Student: The target is the HIT domain-containing protein from Planctomycetia, and the binder is a 91-residue minibinder.
Target sequence: MHVLLIPKKPVASLAELTAADTELCGHLLQMVPVIAQQLGLAEGYRTVINTGGHGGQTVFHLHIHILGGRPLHWPPG
Starting binder sequence: EIFKKLKENLSEIMEDFRNAPSDEAFLRKIYKKYSNYAPDEDFIHRFRNDKDLGQSLEFFKDGEKIAEIIVSKDMDFVILAGFGDDDDFDQ

This is the structural model for those sequences.
Amino acid sequence: MHVLLIPKKPVASLAELTAADTELCGHLLQMVPVIAQQLGLAEGYRTVINTGGHGGQTVFHLHIHILGGRPLHWPPG
Amino acid sequence: EIFKKLKENLSEIMEDFRNAPSDEAFLRKIYKKYSNYAPDEDFIHRFRNDKDLGQSLEFFKDGEKIAEIIVSKDMDFVILAGFGDDDDFDQ
């Protein structure tokens, strides 16, 4: 299962967040476990935020990947 | 597939979300744009309300849910879910 959590605010990337965005950041992180529970990922999941070209970002609207429904490999990259 | 198409158009989808007068209006616009996108993929769609997440549009193929787009109750977030093959992190 692959889930994207996407805030309405058009922040281009993790690197563009400022102190003014603290409440948004807390809300985003709090939503991750809520989504995982509701979509059946309670056995475990990986969260990923790709930032910049070397981080694999190709869509410049901030989003959190939530990966689950199977064991995930280490290392992550 | 519909999940990949939604991911590829994420910026446009989020612009539509920002301009929509309601969660219902947004989801109906997504339905109109994407329900006929993949004529080679038979799918059924359903509007529903998730009691903890919000209002959603579900996409089914051969009786199985393959994708879902959810507008959060506060209309501050979109949640896009793919239920099937594993994807990589290239977005």
């Amino acid at each position: 299962m692959h889930v994207l959590l996407i805030p309405k605010k058009p922040v281009a990337s993790l690197a563009e967040l400022t102190a003014a965005d603290t409440e948004l950041c807390g809300h985003l992180l709090q939503m991750v476990p809520v989504i995982a529970q509701q979509l059946g990922l309670a056995e475990g999941y990986r969260t990923v935020i790709n930032t910049g070209g070397h981080g694999g970002q190709t869509v410049f609207h901030l989003h959190i990947h939530i990966l689950g429904g199977r064991p995930l490999h280490w290392p992550p990259g | 597939e519909i999940f990949k198409k939604l991911k590829e158009n994420l910026s446009e989808i989020m612009e539509d979300f920002r301009n929509a007068p309601s969660d219902e209006a947004f989801l109906r616009k997504i339905y109109k744009k994407y329900s006929n996108y993949a004529p080679d993929e038979d799918f059924i769609h359903r509007f529903r309300n998730d009691k903890d997440l919000g209002q959603s549009l579900e996409f089914f193929k051969d009786g199985e849910k393959i994708a879902e787009i959810i507008v959060s109750k506060d209309m501050d977030f979109v949640i896009l879910a793919g239920f099937g093959d594993d994807d990589d992190f290239d977005q």

Tutor: Every structure here is a computer model, and every change in binding is what a model expects, not something seen in an experiment.

Student: The first variant is L10A+R18Q+L80Y+D86N. In the binder's first helix, L10 sits against target I6, V59 and H63, and R18 against K8 and P10. In the fourth strand, L80 pairs backbone to backbone with target L4 and covers it. In a loop, D86 forms a salt bridge with target R70. What happens?

Tutor: The variant is predicted to diminish binding by a large margin, so the starting design stays the current lead. A10 keeps only V59, and N86 loses R70. Q18 bonds to the backbone of K8, and Y80 keeps L4 and adds I6. A likely reason is that alanine is too small to fill leucine's place and asparagine has no charge to offer R70, but the four changes can't be separated.

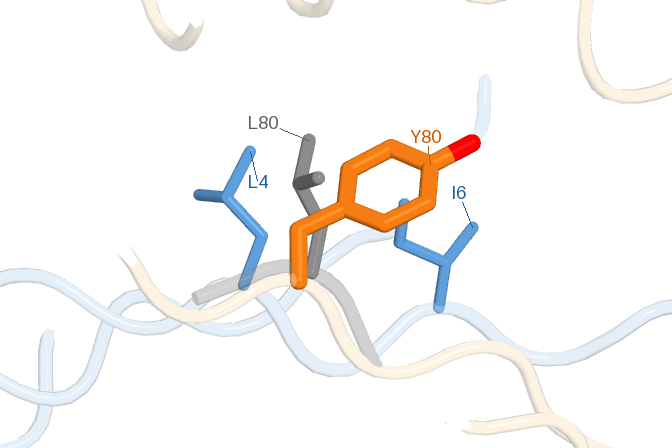
Close-up of L80Y beside target residues L4 and I6, with the old side chain in gray, the new one in orange and the target's residues in blue. Throughout, dashed lines are the polar contacts of just the one model drawn; a bond that most other predictions lack is treated as absent in the text.

Student: Next, from the same lead, is D74Y+F83D+D86E+Q91N, all in binder loops. D74 only grazes target H27, F83 covers M1, and D86 holds R70. Q91 bonds through its backbone to N50 and H65.

Tutor: Predicted binding is much weaker, and the lead stands. Y74 now rests on target M31, but D83 has no lasting contact. E86 swaps R70 for a salt bridge with R46, and N91 trades its backbone bonds for contact with H63. One plausible factor is the charge of D83, which suits a greasy residue like M1 poorly. No single change can be blamed.

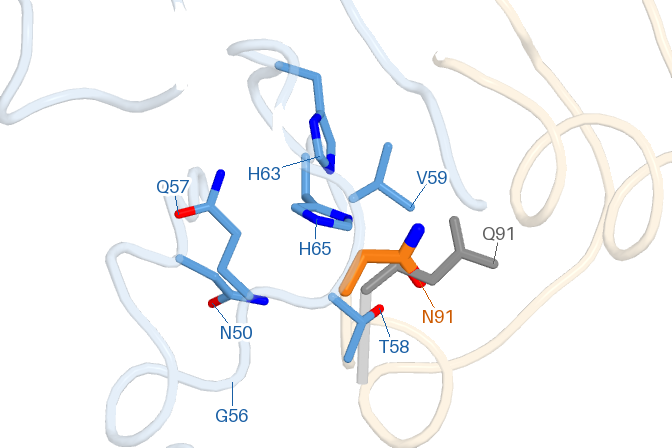
Close-up of Q91N, with target residues N50, G56, Q57, T58, V59, H63 and H65.

Student: And F3E+M14F+D87S+Q91D? On the first helix, F3 lies on target H2, and M14 on I6 and H61. In the loops, D87 makes marginal contact with R70, and Q91 has its backbone bonds to N50 and H65.

Tutor: Predicted binding is reduced, again by a large margin, and nothing is carried forward. E3, S87 and D91 all end up without lasting target contacts. F14 actually gains some, reaching I6, V59, H61 and H63, while its neighbor L10 loses I6 and V59. The bulkier F14 may be crowding the helix, though that is only an inference, and the other three changes could matter as much.

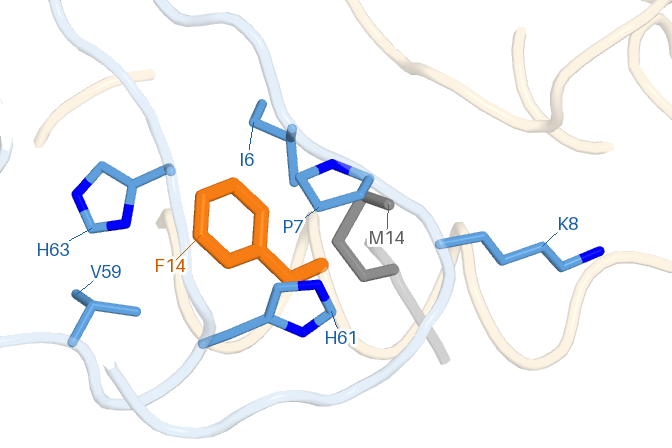
Close-up of M14F, with target residues I6, P7, K8, V59, H61 and H63.

Student: Now a single change, D52E. D52 is a loop residue that hydrogen-bonds to target Q38 and rests against it.

Tutor: Predicted binding is unchanged, and the lead keeps D52. E52 still touches Q38, without the hydrogen bond. Both side chains are acidic and differ only in length, which probably explains why so little changes.

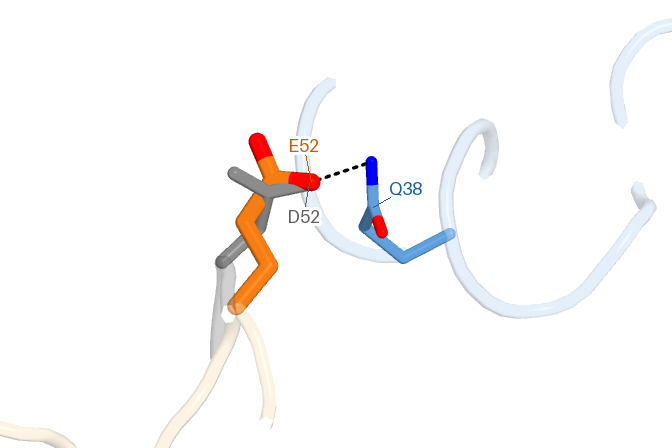
Close-up of D52E, with target residue Q38.

Student: F89Y is also a single change. F89 sits in the C-terminal loop against target V48 and L67, and its backbone bonds to N50.

Tutor: This one leaves predicted binding about where it was, so F89 stays. Y89 touches V48, H65 and L67 but loses the backbone bond. Tyrosine keeps the aromatic ring, which is likely enough to hold this patch.

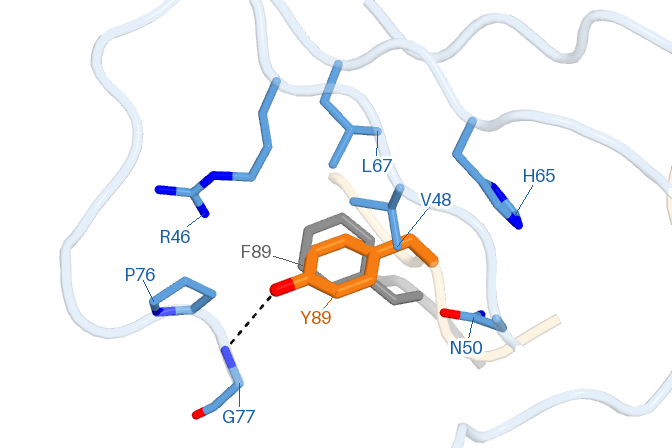
Close-up of F89Y, with target residues R46, V48, N50, H65, L67, P76 and G77.

Student: The next variant is S11L+D52E+F83Y+D87F. S11, on the first helix, only brushes target V59 and H61. D52 holds Q38, F83 covers M1, and D87 grazes R70.

Tutor: Predicted binding is improved, and all four changes carry forward into a new current lead. F87 now reaches target M1, H2, L67, R70 and L72, where D87 had almost nothing. L11 settles on V59, E52 stays on Q38, and Y83 stays on M1. A broad aromatic ring should suit the greasy M1, L67 and L72 better than an acid does. D52E alone made no difference, but the other three aren't isolated.

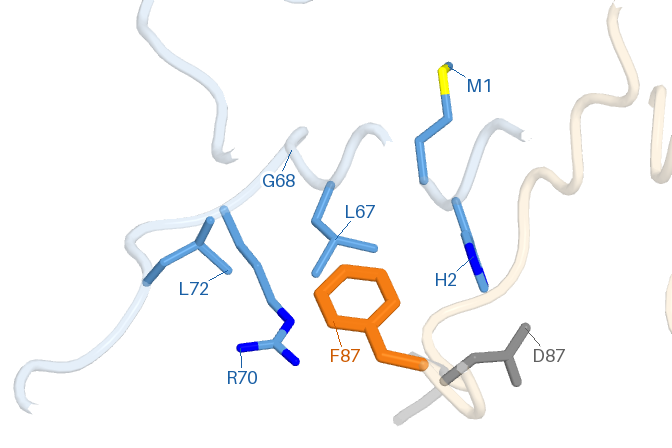
Close-up of D87F, with target residues M1, H2, L67, G68, R70 and L72.

Student: On that lead comes K7E. K7 is on the first helix and rests on target L4.

Tutor: Predicted binding is unchanged, so K7 stays. E7 touches L4 just as K7 did. L4 carries no charge, so reversing the sign of its neighbor probably matters little.

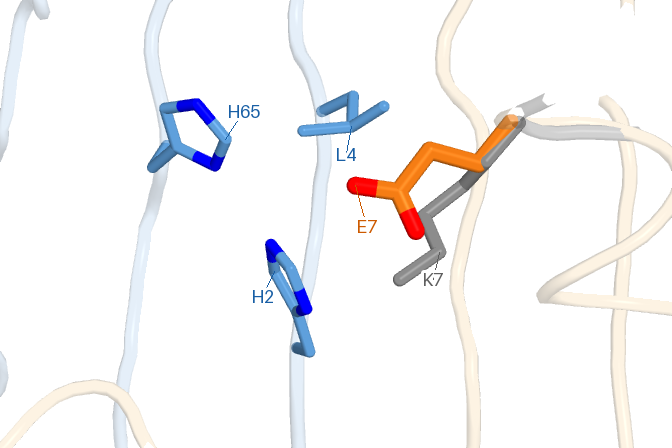
Close-up of K7E, with target residues H2, L4 and H65.

Student: Then Y83F+D85E+F87Y+F89Y, all in the C-terminal loop. Y83 covers target M1, D85 grazes R70, and F87 spans M1, H2, L67, R70 and L72. F89 touches V48, H65 and L67, with its backbone bonded to N50.

Tutor: The model sees no real difference, and the lead is kept. F83 still covers M1, E85 still only grazes R70, and Y87 keeps every contact F87 had. Y89 keeps its backbone bond and L67, and picks up G77 in place of V48 and H65. All three aromatic positions keep their rings, which may be why the surface tolerates the set.

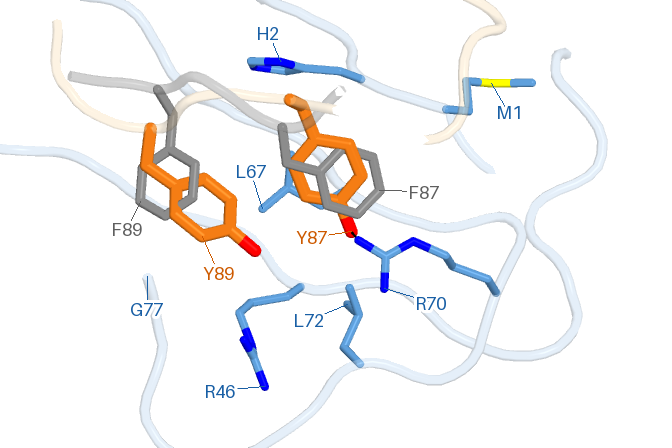
Close-up of F87Y and F89Y, with target residues M1, H2, R46, L67, R70, L72 and G77.

Student: What about F3I+E52K+L53N+F87L? F3 lies on target H2 and E52 on Q38. L53, in the loop beside E52, touches V34, I35, Q38 and L39, and F87 has its five contacts.

Tutor: Here predicted binding is weaker, and the lead stands. I3 and K52 have no lasting contacts, and N53 keeps only Q38. L87 is left with a backbone bond to H2, and F89 loses V48, H65 and L67. The likely theme is lost greasy and aromatic surface, with a polar asparagine facing V34, I35 and L39. How much each change costs is unknown.

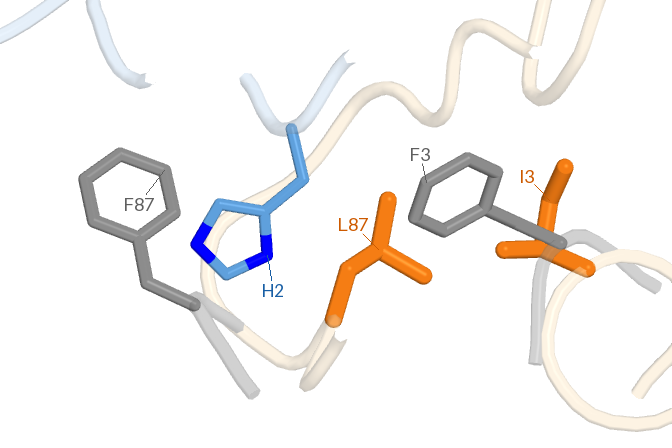
Close-up of F87L and F3I, with the old binder laid onto the new pose and target residue H2 drawn.

Student: Next is F3Y+E52D+D76E+Q91N. F3 touches target H2, and E52 touches Q38. D76 pairs backbone to backbone with K8. Q91 bonds through its backbone to N50 and H63 and rests on V59.

Tutor: Predicted binding is unchanged, and none of these is adopted. Y3 stays on H2 and its side chain adds a hydrogen bond to H2's backbone. D52 regains its hydrogen bond to Q38, and E76 keeps the backbone pairing. N91 is left with only marginal contact to T58 and H65. Three of the four changes keep the general character of the side chain, so a small net effect is reasonable, although gains and losses could also be canceling.

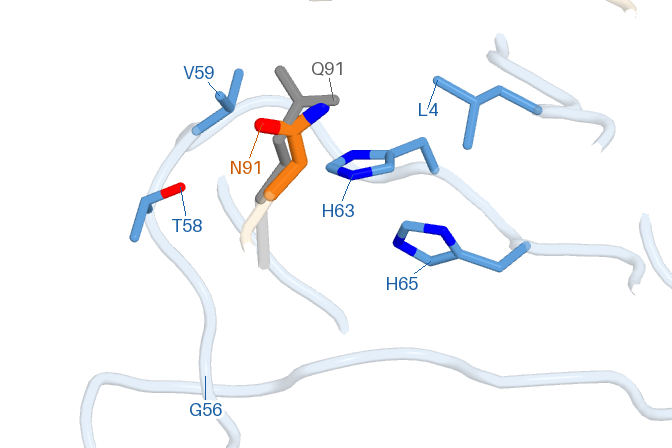
Close-up of Q91N, with target residues L4, G56, T58, V59, H63 and H65.

Student: F77Y stands alone. F77 is on the fourth strand, in a pocket made by target L5, P7, L24, H27, L28 and M31.

Tutor: Despite that busy setting, predicted binding holds level, and F77 stays. Y77 touches only L5, H27 and M31. The ring is still there, which may offset the lost contacts, but the contacts alone don't explain the result.

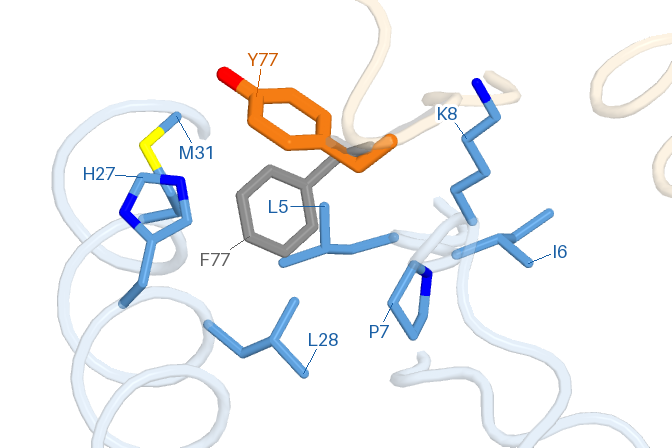
Close-up of F77Y, with target residues L5, I6, P7, K8, H27, L28 and M31.

Student: Now F17A+L53F+G82L+Y83F. F17 rests on target K8 from the first helix, and L53 touches V34, I35, Q38 and L39. G82, on the fourth strand, pairs backbone to backbone with H2, and Y83 covers M1.

Tutor: This variant is predicted to diminish binding greatly, so the lead is unchanged. A17 barely reaches K8, and F53 keeps I35 and Q38 but not V34 or L39. L82 retains its pairing with H2, and F83 stays on M1. Alanine's small size probably accounts for the lost K8 contact, but the contacts don't show which change does the most harm.

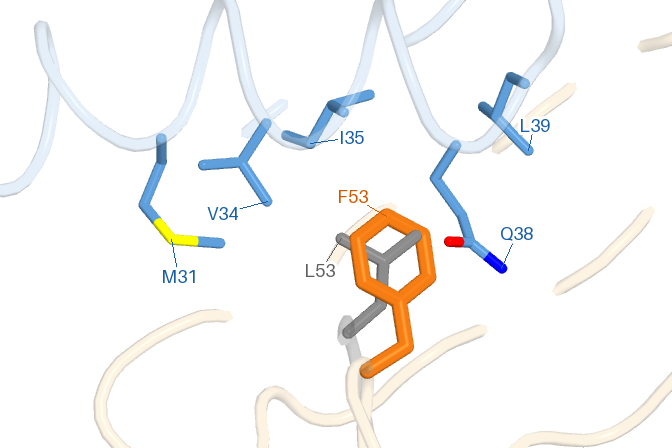
Close-up of L53F, with target residues M31, V34, I35, Q38 and L39.

Student: F89L, then. F89 touches target V48, H65 and L67, and its backbone bonds to N50.

Tutor: Predicted binding is unchanged, and F89 remains. L89 keeps the backbone bond, H65 and L67, losing only V48. Leucine is smaller but still greasy, so this spot seems to need a hydrophobic side chain more than a ring.

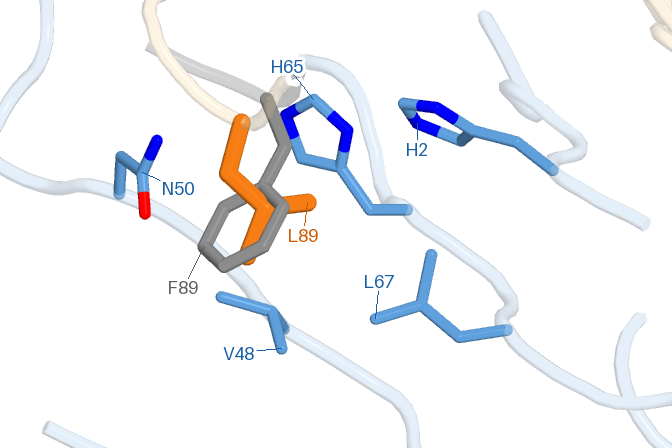
Close-up of F89L, with target residues H2, V48, N50, H65 and L67.

Student: H45I looks odd, because H45, on the binder's first strand, has no lasting contact with the target.

Tutor: Even so, predicted binding is stronger, and H45I joins the current lead. I45 doesn't touch the target either, so the contacts don't explain the gain. An effect within the binder itself is possible, but nothing here shows it.

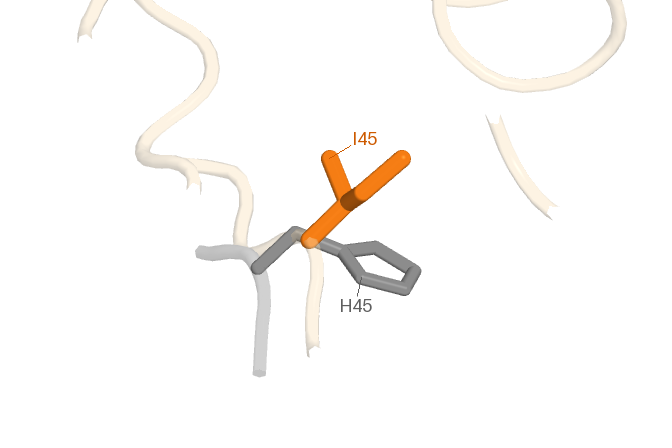
Close-up of H45I, where no target residue is close enough to be drawn.

Student: From the new lead comes A20S+G82L+Y83F+F87Y. A20 is a loop residue without target contacts. G82 pairs with target H2, Y83 covers M1, and F87 spans M1, H2, L67, R70 and L72.

Tutor: Predicted binding is reduced, and the lead stays. S20 still touches nothing, L82 keeps its pairing, and F83 stays on M1. Y87, however, loses all five contacts. That loss may well matter, yet F87Y kept the same contacts in an earlier variant, so tyrosine itself can't be held responsible.

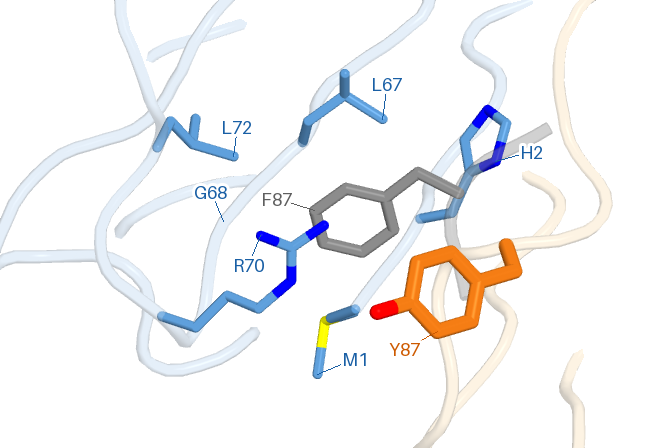
Close-up of F87Y, with target residues M1, H2, L67, G68, R70 and L72.

Student: D85N is a single change in the C-terminal loop, where D85 bonds through its backbone to target R70.

Tutor: It makes no real difference to predicted binding, and D85 is kept. N85 has the same bond to R70. Since the backbone makes that bond, losing the side chain's charge probably costs little.

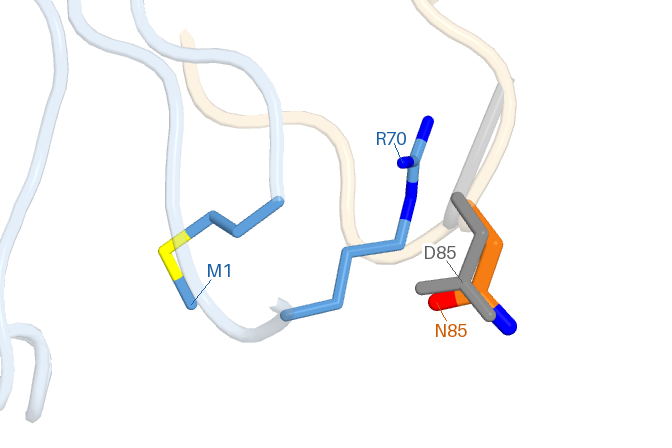
Close-up of D85N, with target residues M1 and R70.

Student: And F3L+L11S+D85E+F89E? F3 touches target H2 and L4, and L11 touches V59. D85 has its backbone bond to R70, and F89 rests on H65 and L67.

Tutor: Predicted binding is weaker, and the lead isn't replaced. L3 keeps H2 but drops L4, S11 only skims V59 and H61, and E85 and E89 have no lasting contacts. A charged glutamate is a poor match for greasy L67, whereas tyrosine and leucine were both tolerated at position 89. The share of each change remains open.

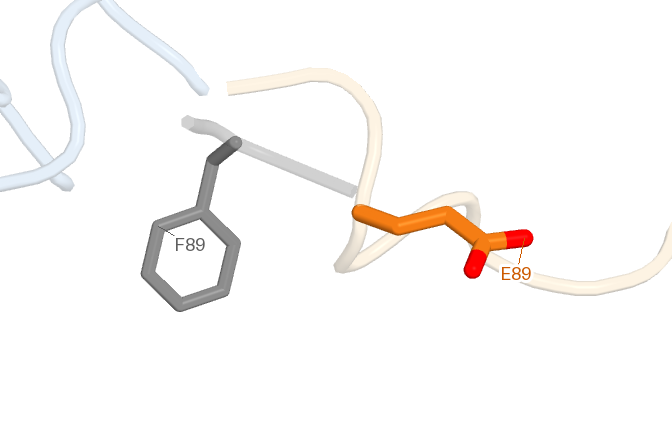
Close-up of F89E, with the old binder laid onto the new pose and no target residue close enough to be drawn.

Student: So which design is the overall best?

Tutor: It is the starting design plus S11L+D52E+F83Y+D87F and H45I, with predicted binding better than the start.
Final binder sequence: EIFKKLKENLLEIMEDFRNAPSDEAFLRKIYKKYSNYAPDEDFIIRFRNDKELGQSLEFFKDGEKIAEIIVSKDMDFVILAGYGDDFDFDQ

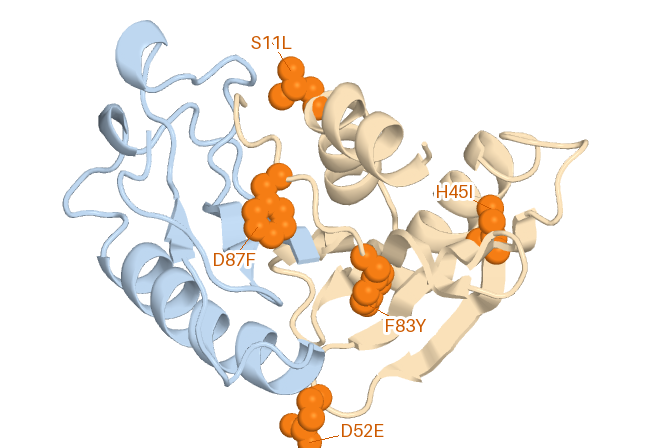
The whole final complex, with the target in pale blue, the binder in pale orange and the side chains that differ from the start as orange spheres.

Student: What does this target want from a binder?

Tutor: The predictions favor a greasy first helix, with L10, L11 and M14 over target I6, V59 and H61. Shrinking L10, enlarging M14 or returning L11 to serine appears only in variants that lose ground, always alongside other changes. At position 3, phenylalanine and tyrosine keep contact with H2, while glutamate, isoleucine and leucine appear only in weaker combinations.

The fourth strand pairs with the target's edge through its backbone, and F77 fills the pocket around L5, H27 and M31, where tyrosine also serves. Beside it, L53 suits I35 and L39, and either acid at position 52 suits Q38.

In the C-terminal loop, the predictions favor an aromatic at 83 over M1 and a broad one at 87 over M1, L67 and L72. Position 89 accepts phenylalanine, tyrosine or leucine. D86 appears worth keeping near R70, though both of its replacements came in mixed variants.

What to avoid, then, is placing charge on the greasy patches or trimming the large side chains that cover them. Charge matters less at positions 7 and 85, where single swaps change nothing. H45I is a reminder that a predicted gain can come from a residue that never touches the target.